The target, a DUF721 domain-containing protein from a Flavobacteriales bacterium (possibly a single domain of it): MRKPKRKNQETLGEVINRMLDVYRLRSGLTQISIQSEWKTIAGPAIASRTDEVLLRGSKLIIKLNSPALRQELHYQRDQIRSNVNDFVGSEMVKEVLLQ

The starting binder, a nanobody (VHH): QVQLVESGGGSVQAGGSLRLSCAASGQTFSIKAMGWFRQAPGKEREGVAALRVKSGSTYYADSVKGRFTVSLDNAKNTVYLQMNSLKPEDTALYYCAATTGYAILLLLPENMDYWGQGTQVTVSA

In silico complex, binder last:
């Protein structure tokens, strides 16, 4: 016979983990939205040389396949952040990392 | 729709100065950036200088840094290009351009949505 689960009792750790799961799901959906509109957000020249766009917490990570473009965009990181935050409608991204 | 009208082109001797103007009209509230491009005969159109309307940030081609200044008159949606220390290689048809989209690399012609008709700048030796 299956033992009944401990009913209506959650540890503080279990509550924290559930909250973290909701946060991770929301962040993942935002990442997908940024990825699907990346050409609009960054323009065709950047999009065609972008291998990956990742959102990790408040860090936007952009993997580029062009060292020359990476060097050029280093000076434009604030504009990238502004464009993405305008797209998502909040100041969600605080830091842009070019790889 | 946005219309762009350039003025201020002309002929000048090397070392001289010119100031180009570009007045925007129509749905100008949607403009996010404006800039100047040039095309010499037999060459592709290239970005010269640009600025972002909201932040005022400016961008220059390496060939014009320190000689050219782009600026915006907030009251009238007019962008200027002050060209100092002009050289014969600056001779070109100069275009005003604007974008209403998200553009990061403002000196790329493909990122611009609207174009003026151009104004000729000729610099003689």
């Amino acid at each position: 016979m299956r033992k009944p689960k401990r009913k209506n009792q959650e540890t503080l750790g279990e509550v924290i983990n559930r909250m973290l799961d909701v946060y991770r799901l929301r962040s993942g959906l935002t990442q997908i939205s940024i990825q699907s509109e990346w050409k609009t957000i960054a323009g065709p020249a950047i999009a065609s040389r972008t291998d990956e766009v990742l959102l990790r917490g408040s860090k936007l990570i952009i993997k580029l396949n062009s060292p020359a473009l990476r060097q050029e965009l280093h000076y434009q990181r604030d504009q990238i952040r502004s464009n993405v935050n305008d797209f998502v409608g909040s100041e969600m991204v605080k830091e842009v990392l070019l790889q | 729709q946005v219309q762009l009208v350039e003025s201020g082109g002309g002929s000048v001797q090397a070392g001289g100065s010119l100031r180009l103007s570009c007045a925007a009209s129509g749905q100008t509230f949607s403009i996010k950036a404006m800039g100047w491009f040039r095309q010499a005969p037999g060459k592709e159109r290239e970005g010269v200088a640009a600025l972002r309307v909201k932040s005022g940030s400016t961008y220059y081609a390496d060939s014009v840094k320190g000689r050219f200044t782009v600026s915006l008159d907030n009251a009238k949606n007019t962008v200027y290009l002050q060209m100092n220390s002009l050289k014969p290689e600056d001779t070109a048809l100069y275009y005003c351009a604007a974008t209403t989209g998200y553009a990061i690399l403002l000196l790329l012609p493909e990122n611009m949505d609207y174009w003026g008709q151009g104004t000729q700048v000729t610099v003689s030796a």

The site was a largely helical surface of the target, running from about Thr40 to Arg49 on one side and from Leu69 to Asp86 on the other. In the starting design, the binder's CDR3 laid Tyr102, Ile104 and Leu105 against it, while Arg52 in CDR2 hydrogen-bonded to the target's Gln79. Residues are numbered sequentially along each chain, not by an antibody scheme. All structures and binding outcomes here came from computation, and none was measured. Each trial was compared with the parent sequence, meaning the best design up to that point.

Trial 1 put tryptophan in place of the binder's Asn111, and the predicted verdict was that binding worsened. This CDR3 asparagine had only grazed the target's Gly43 and Pro44, and the variant had no reliable pose. A large indole ring may have been too much to fit beside that turn. The change was dropped.

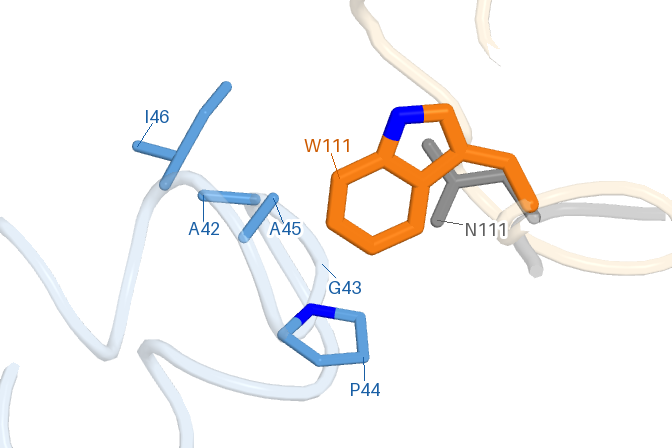
Tryptophan in place of the binder's Asn111 near target residues Ala42 to Ile46, with the old side chain gray, the new one orange and the target blue. These views use one predicted model apiece and draw its polar contacts as dashes; the discussion ignores those that don't recur across predictions.

Trial 2 tried leucine in place of the binder's Tyr102, and its computed effect on binding was unfavorable. The tyrosine had rested against the target's Thr40, Ile41, Asn83 and Asp86, whereas the leucine variant could not be placed with confidence. A purely greasy side chain may have been a poor match for this partly polar patch. Tyrosine stayed.

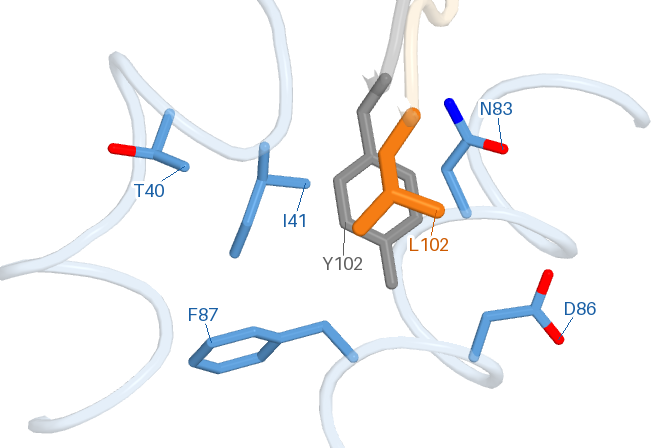
Leucine in place of the binder's Tyr102, with the target's Thr40, Ile41, Asn83, Asp86 and Phe87.

With asparagine in place of the binder's Tyr59, the trial 3 variant was predicted to bind tighter than the parent sequence. Both residues at this CDR2 position merely brushed the target's Gln76, so the contacts did not explain the gain. Asn59 was carried forward.

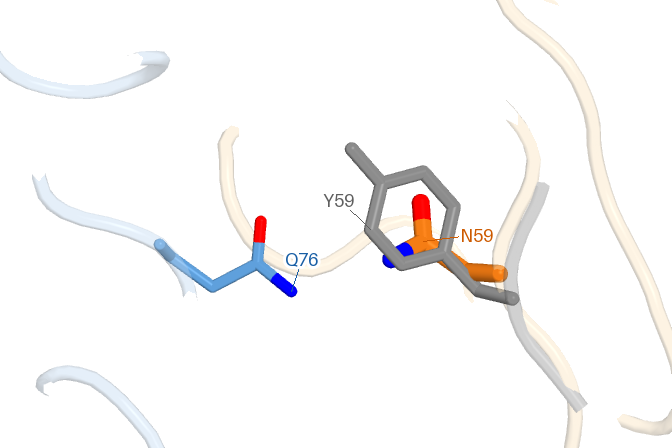
Asparagine in place of the binder's Tyr59, beside the target's Gln76.

Trial 4 combined serine in place of the binder's Leu108 with aspartate in place of its Asn111, and the model flagged an affinity gain. Position 108 stayed in glancing contact with the target's Ala45. Asp111, however, settled against the target's Gly43 and Pro44 and hydrogen-bonded to the backbone of Ala45. A carboxylate is well suited to accepting such a bond from an exposed amide near the start of a helix.

Elsewhere, the binder's Arg52 gained a hydrogen bond to the target's Gln76, its Leu105 reached Leu69 and its Glu110 met Ala45, while its Tyr102 lost a hydrogen bond to Asp86. This trial alone could not divide the credit between the changes. Both entered the parent sequence.

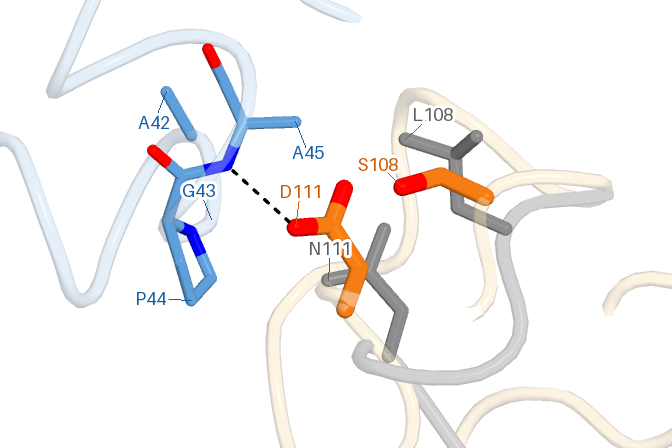
Aspartate in place of the binder's Asn111 and serine in place of its Leu108, with target residues Ala42 to Ala45.

Trial 5 restored asparagine in place of the binder's Asp111 while keeping Ser108, and modelled binding worsened sharply. The backbone hydrogen bond disappeared, leaving only faint contact with the target's Gly43, Pro44 and Ala45. The binder also lost the bond from its Arg52 to the target's Gln76, the contact of its Leu105 with Leu69, and a salt bridge from its Glu110 to Arg49. Since asparagine is nearly the same size as aspartate, the charged acceptor seemed to be what mattered. This pointed to Asp111 as the main source of the preceding gain, and it was retained.

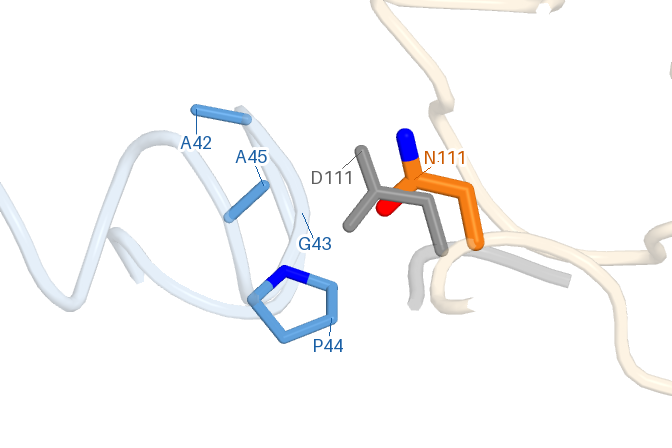
Asparagine in place of the binder's Asp111, with target residues Ala42 to Ala45.

In trial 6, phenylalanine in place of the binder's Glu110 had a strongly unfavorable effect on predicted binding. This CDR3 glutamate had lain against the target's Pro44 and Ala45 and paired with Arg49. Phenylalanine, which cannot form a salt bridge, kept only a light touch on Pro44. The missing charge pair was the likely cause, and Glu110 stayed.

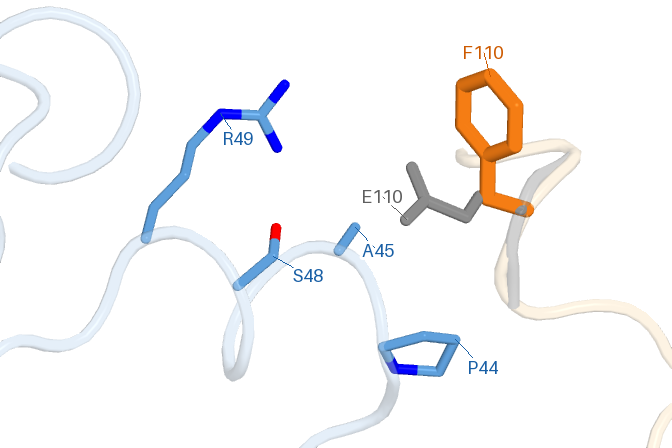
Phenylalanine in place of the binder's Glu110, with the target's Pro44, Ala45, Ser48 and Arg49.

Given lysine in place of the binder's Leu105, the trial 7 variant was expected to bind far more weakly than the parent sequence. The leucine had nestled among the target's Ile46, Leu69, Glu72 and Leu73, and no dependable pose emerged without it. Although Glu72 offered a possible partner, burying a charge among the other, hydrophobic residues was probably too costly. Lysine was not kept.

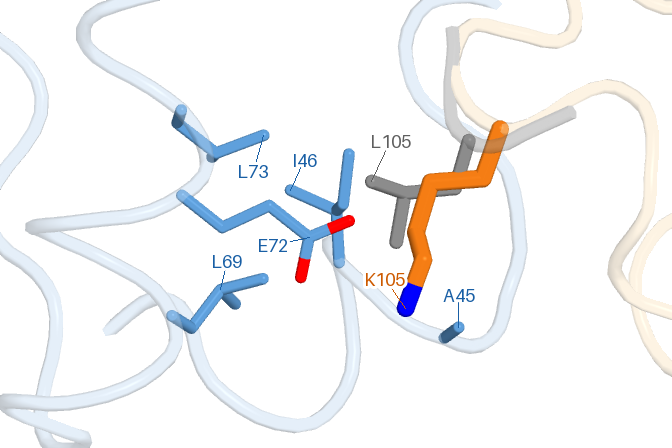
Lysine in place of the binder's Leu105, with the target's Ala45, Ile46, Leu69, Glu72 and Leu73.

Trial 8 placed glutamine in place of the binder's Leu105 and was flagged for a large predicted loss of affinity. Again the complex could not be modelled with confidence. Because a neutral polar residue had failed as a charged one had, the patch around the target's Ile46, Leu69 and Leu73 appeared to need a hydrophobic partner. Leucine remained.

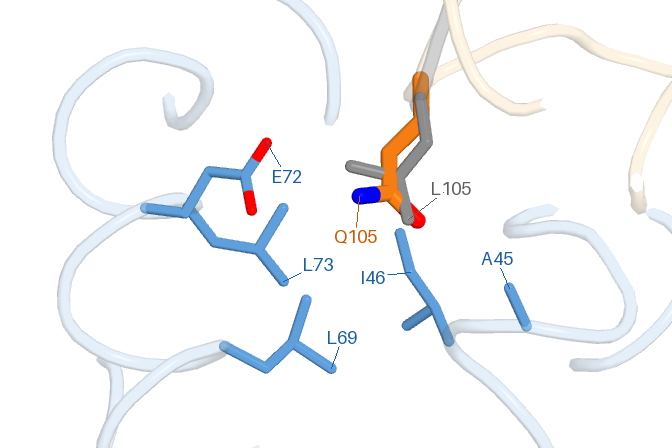
Glutamine in place of the binder's Leu105, with the target's Ala45, Ile46, Leu69, Glu72 and Leu73.

For methionine in place of the binder's Ile104, in trial 9, the computed verdict was much worse binding. Isoleucine had sat against the target's Ala42, Ile46, Gln76, Ile80 and Asn83. Methionine kept most of these but traded Gln76 for Gln79. The binder's Tyr102 picked up the target's Phe87, while its Arg52 lost the bond to Gln76 and its Leu105 left Glu72. Hydrophobicity alone was apparently not enough: the longer, more flexible chain may have seated the loop less well than compact, branched isoleucine, which was kept.

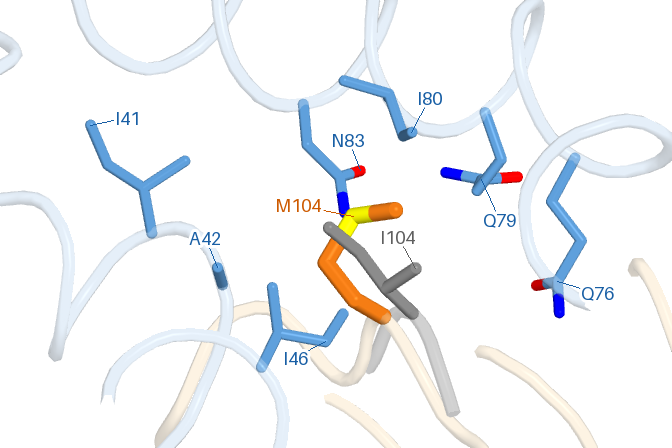
Methionine in place of the binder's Ile104, with target residues including Ala42, Ile46, Gln76, Gln79, Ile80 and Asn83.

Trial 10 introduced glutamate in place of the binder's Arg52, with an unfavorable effect on modelled binding. Arginine had hydrogen-bonded to the target's Gln76 and Gln79 and lain along the latter, whereas glutamate made no lasting contact. It probably lacked both the reach and the donor groups for that job. Arg52 stayed.

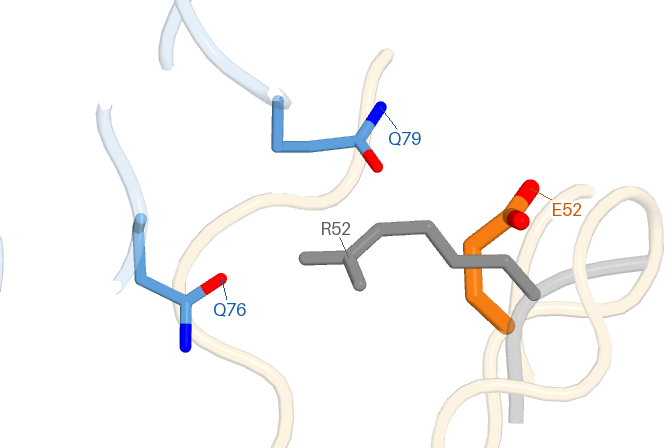
Glutamate in place of the binder's Arg52, with the target's Gln76 and Gln79.

With asparagine in place of the binder's Lys54, the trial 11 variant and the parent sequence were predicted to bind about equally. Neither residue at this CDR2 position held a stable contact with the target, which fitted the result. The change was not adopted.

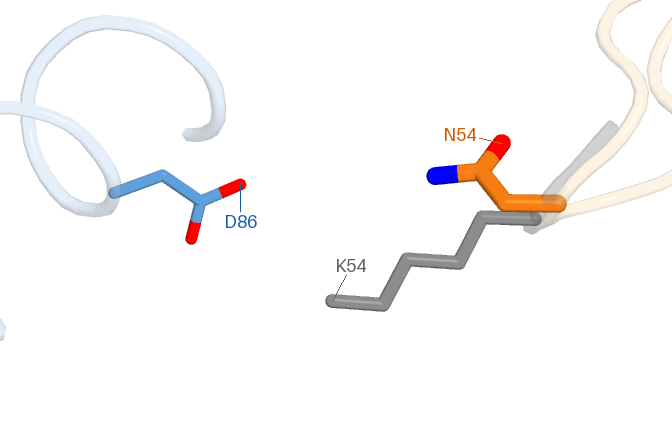
Asparagine in place of the binder's Lys54, with the target's Asp86.

Trial 12, tyrosine in place of the binder's Asp111, drew a flag for a steep drop in computed affinity. Aspartate had gripped the target's Gly43 to Ala45 turn, and the tyrosine variant found no trustworthy pose. Like tryptophan earlier, it brought a bulky ring and no negative charge to a spot that seemed to suit a small carboxylate. Asp111 was retained.

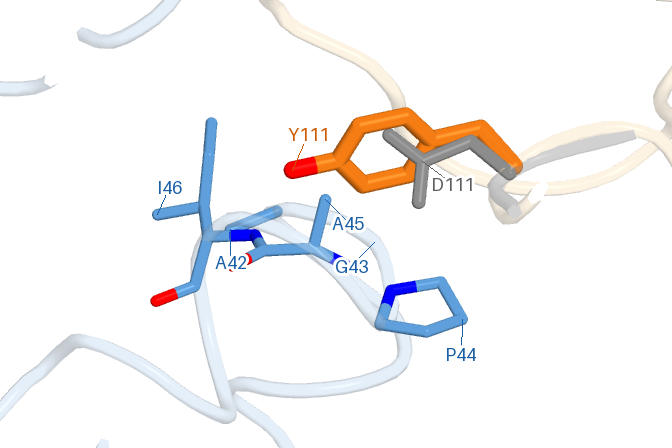
Tyrosine in place of the binder's Asp111, with the variant laid onto the earlier design's pose beside target residues Ala42 to Ile46.

Trial 13 put aspartate in place of the binder's Tyr102, and predicted binding improved. The ring's packing against the target's Thr40, Ile41 and Asn83 gave way to a backbone hydrogen bond with Asn83. The binder's Ile104 added contact with the target's Gln79, though its Arg52 let go of Gln76. A short polar residue may have let the loop's main chain approach in a way that leucine had not. That reading was tentative, since the new bond did not use the carboxylate. Asp102 was carried forward.

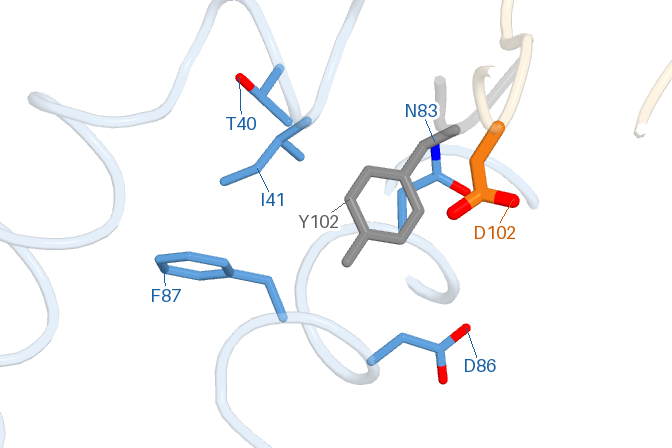
Aspartate in place of the binder's Tyr102, with the target's Thr40, Ile41, Asn83, Asp86 and Phe87.

In trial 14, glycine in place of the binder's Thr100 was roughly neutral for computed binding. This CDR3 position had no persistent contact with the target before or after, so there was little at the interface to lose. The parent sequence kept threonine.

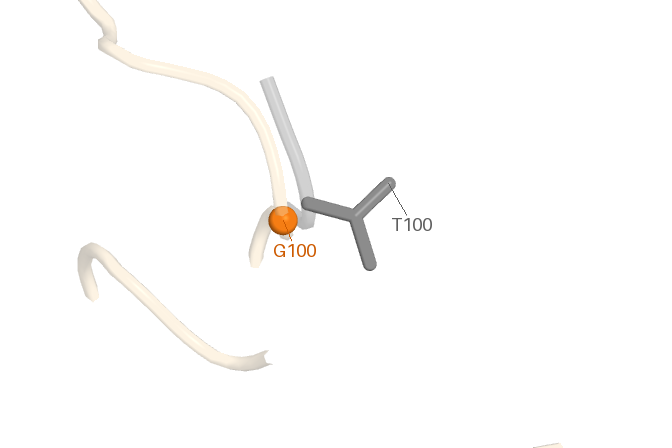
Glycine in place of the binder's Thr100, with no target residue near enough to be drawn.

Carrying glutamate in place of the binder's Asp102 and asparagine in place of its Ser108, the trial 15 variant was predicted to bind far more weakly than the parent sequence. Glu102 lost the backbone bond to the target's Asn83 and only skimmed that residue and Thr40 to Gly43. Asn108 pressed more closely on the target's Ala45 than serine had. Either the longer acid or crowding at 108 could have displaced the loop, and the trial could not separate them. Both changes were discarded.

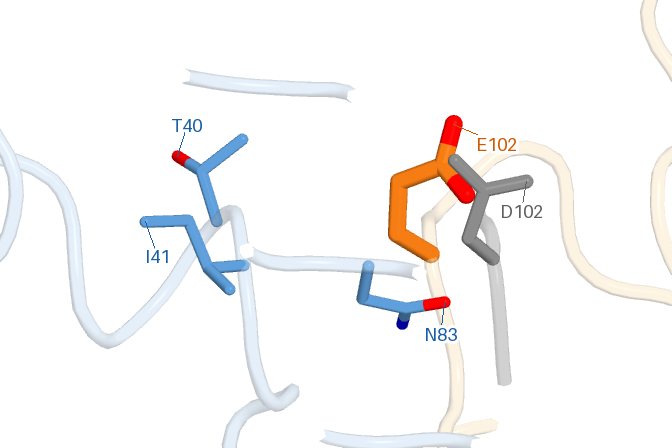
Glutamate in place of the binder's Asp102, with the target's Thr40, Ile41 and Asn83.

Trial 16 used alanine in place of the binder's Gly101, and the model signalled a gain in affinity. Neither residue made steady contact with the target, so the interface offered no explanation. Alanine allows fewer backbone conformations than glycine and might have steadied CDR3. Ala101 joined the parent sequence.

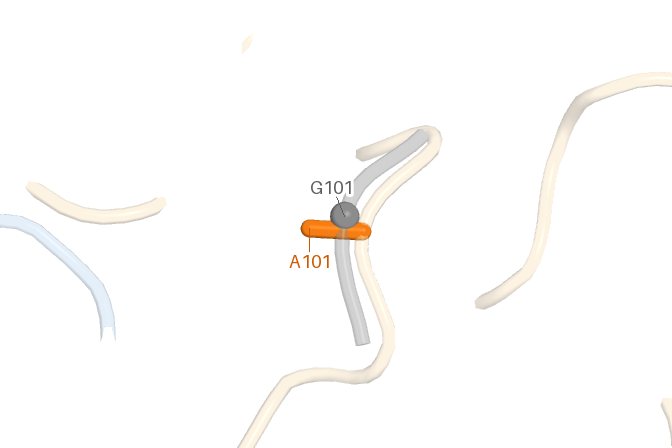
Alanine in place of the binder's Gly101, with no target residue near enough to be drawn.

Trial 17 revisited asparagine in place of the binder's Asp111, now in the updated parent sequence, and predicted binding worsened greatly. Aspartate had rested on the target's Pro44 and bonded to the backbone of Ala45, but asparagine held no stable contact. The binder's Glu110 lost both the target's Ala45 and the salt bridge to Arg49, and its Ile104 lost Gln79. As in trial 5, the aspartate appeared to secure its neighbors as well as its own bond, and it stayed.

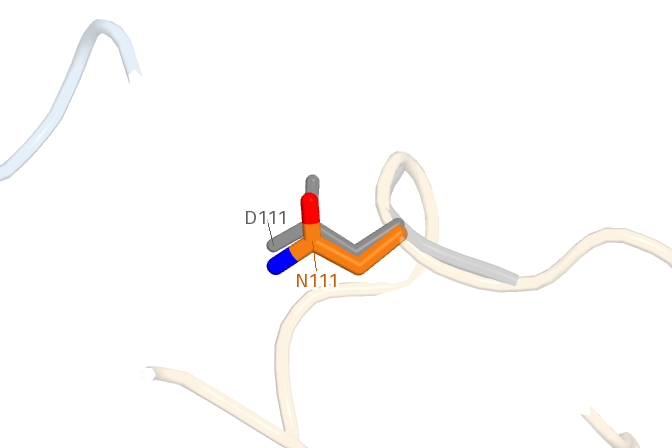
Asparagine in place of the binder's Asp111, with the old binder laid onto the new pose and no target residue near enough to be drawn.

The best design overall came from trial 16 and carried Asn59, Ala101, Asp102, Ser108 and Asp111. It was predicted to bind far better than the starting nanobody, with a confidently modelled interface.

The final sequence: QVQLVESGGGSVQAGGSLRLSCAASGQTFSIKAMGWFRQAPGKEREGVAALRVKSGSTNYADSVKGRFTVSLDNAKNTVYLQMNSLKPEDTALYYCAATTADAILLLSPEDMDYWGQGTQVTVSA

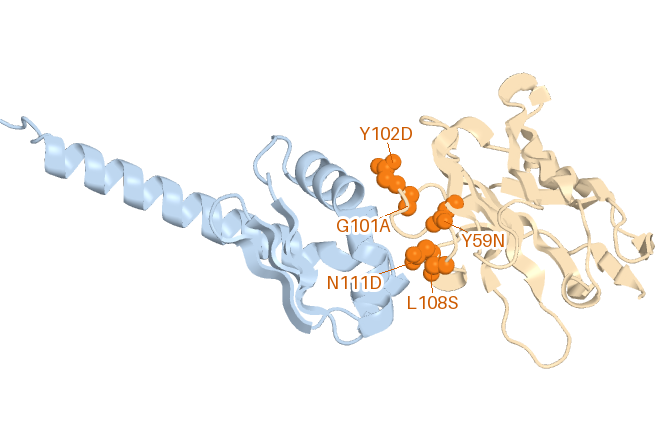
The whole final complex, with the target pale blue, the binder pale orange and the side chains that differ from the start as orange spheres.

The predictions favored a binder with a hydrophobic core in CDR3 and well-placed polar contacts around it. At the core, they preferred branched isoleucine at binder position 104, against the target's Ala42, Ile46 and Ile80, and leucine at 105, against Ile46, Leu69 and Leu73. On one flank they favored aspartate at binder position 111, bonded to the backbone of the target's Ala45, and glutamate at 110, paired with Arg49. On the other they favored arginine at binder position 52, reaching the target's Gln79, and a short aspartate at 102, with a backbone bond to Asn83. That aspartate lay near the like charge of the target's Asp86, a possible remaining weakness. The binder's Asn59 and Ala101 helped for reasons the contacts did not show, Ser108 had no demonstrated benefit of its own, and positions 54 and 100 tolerated the changes tried.

The same predictions argued against polar or charged residues at binder position 105, methionine at 104, leucine at 102, a reversed charge at 52, and aromatic rings at 110 or 111. At 111, even the modest step from aspartate to asparagine was heavily disfavored.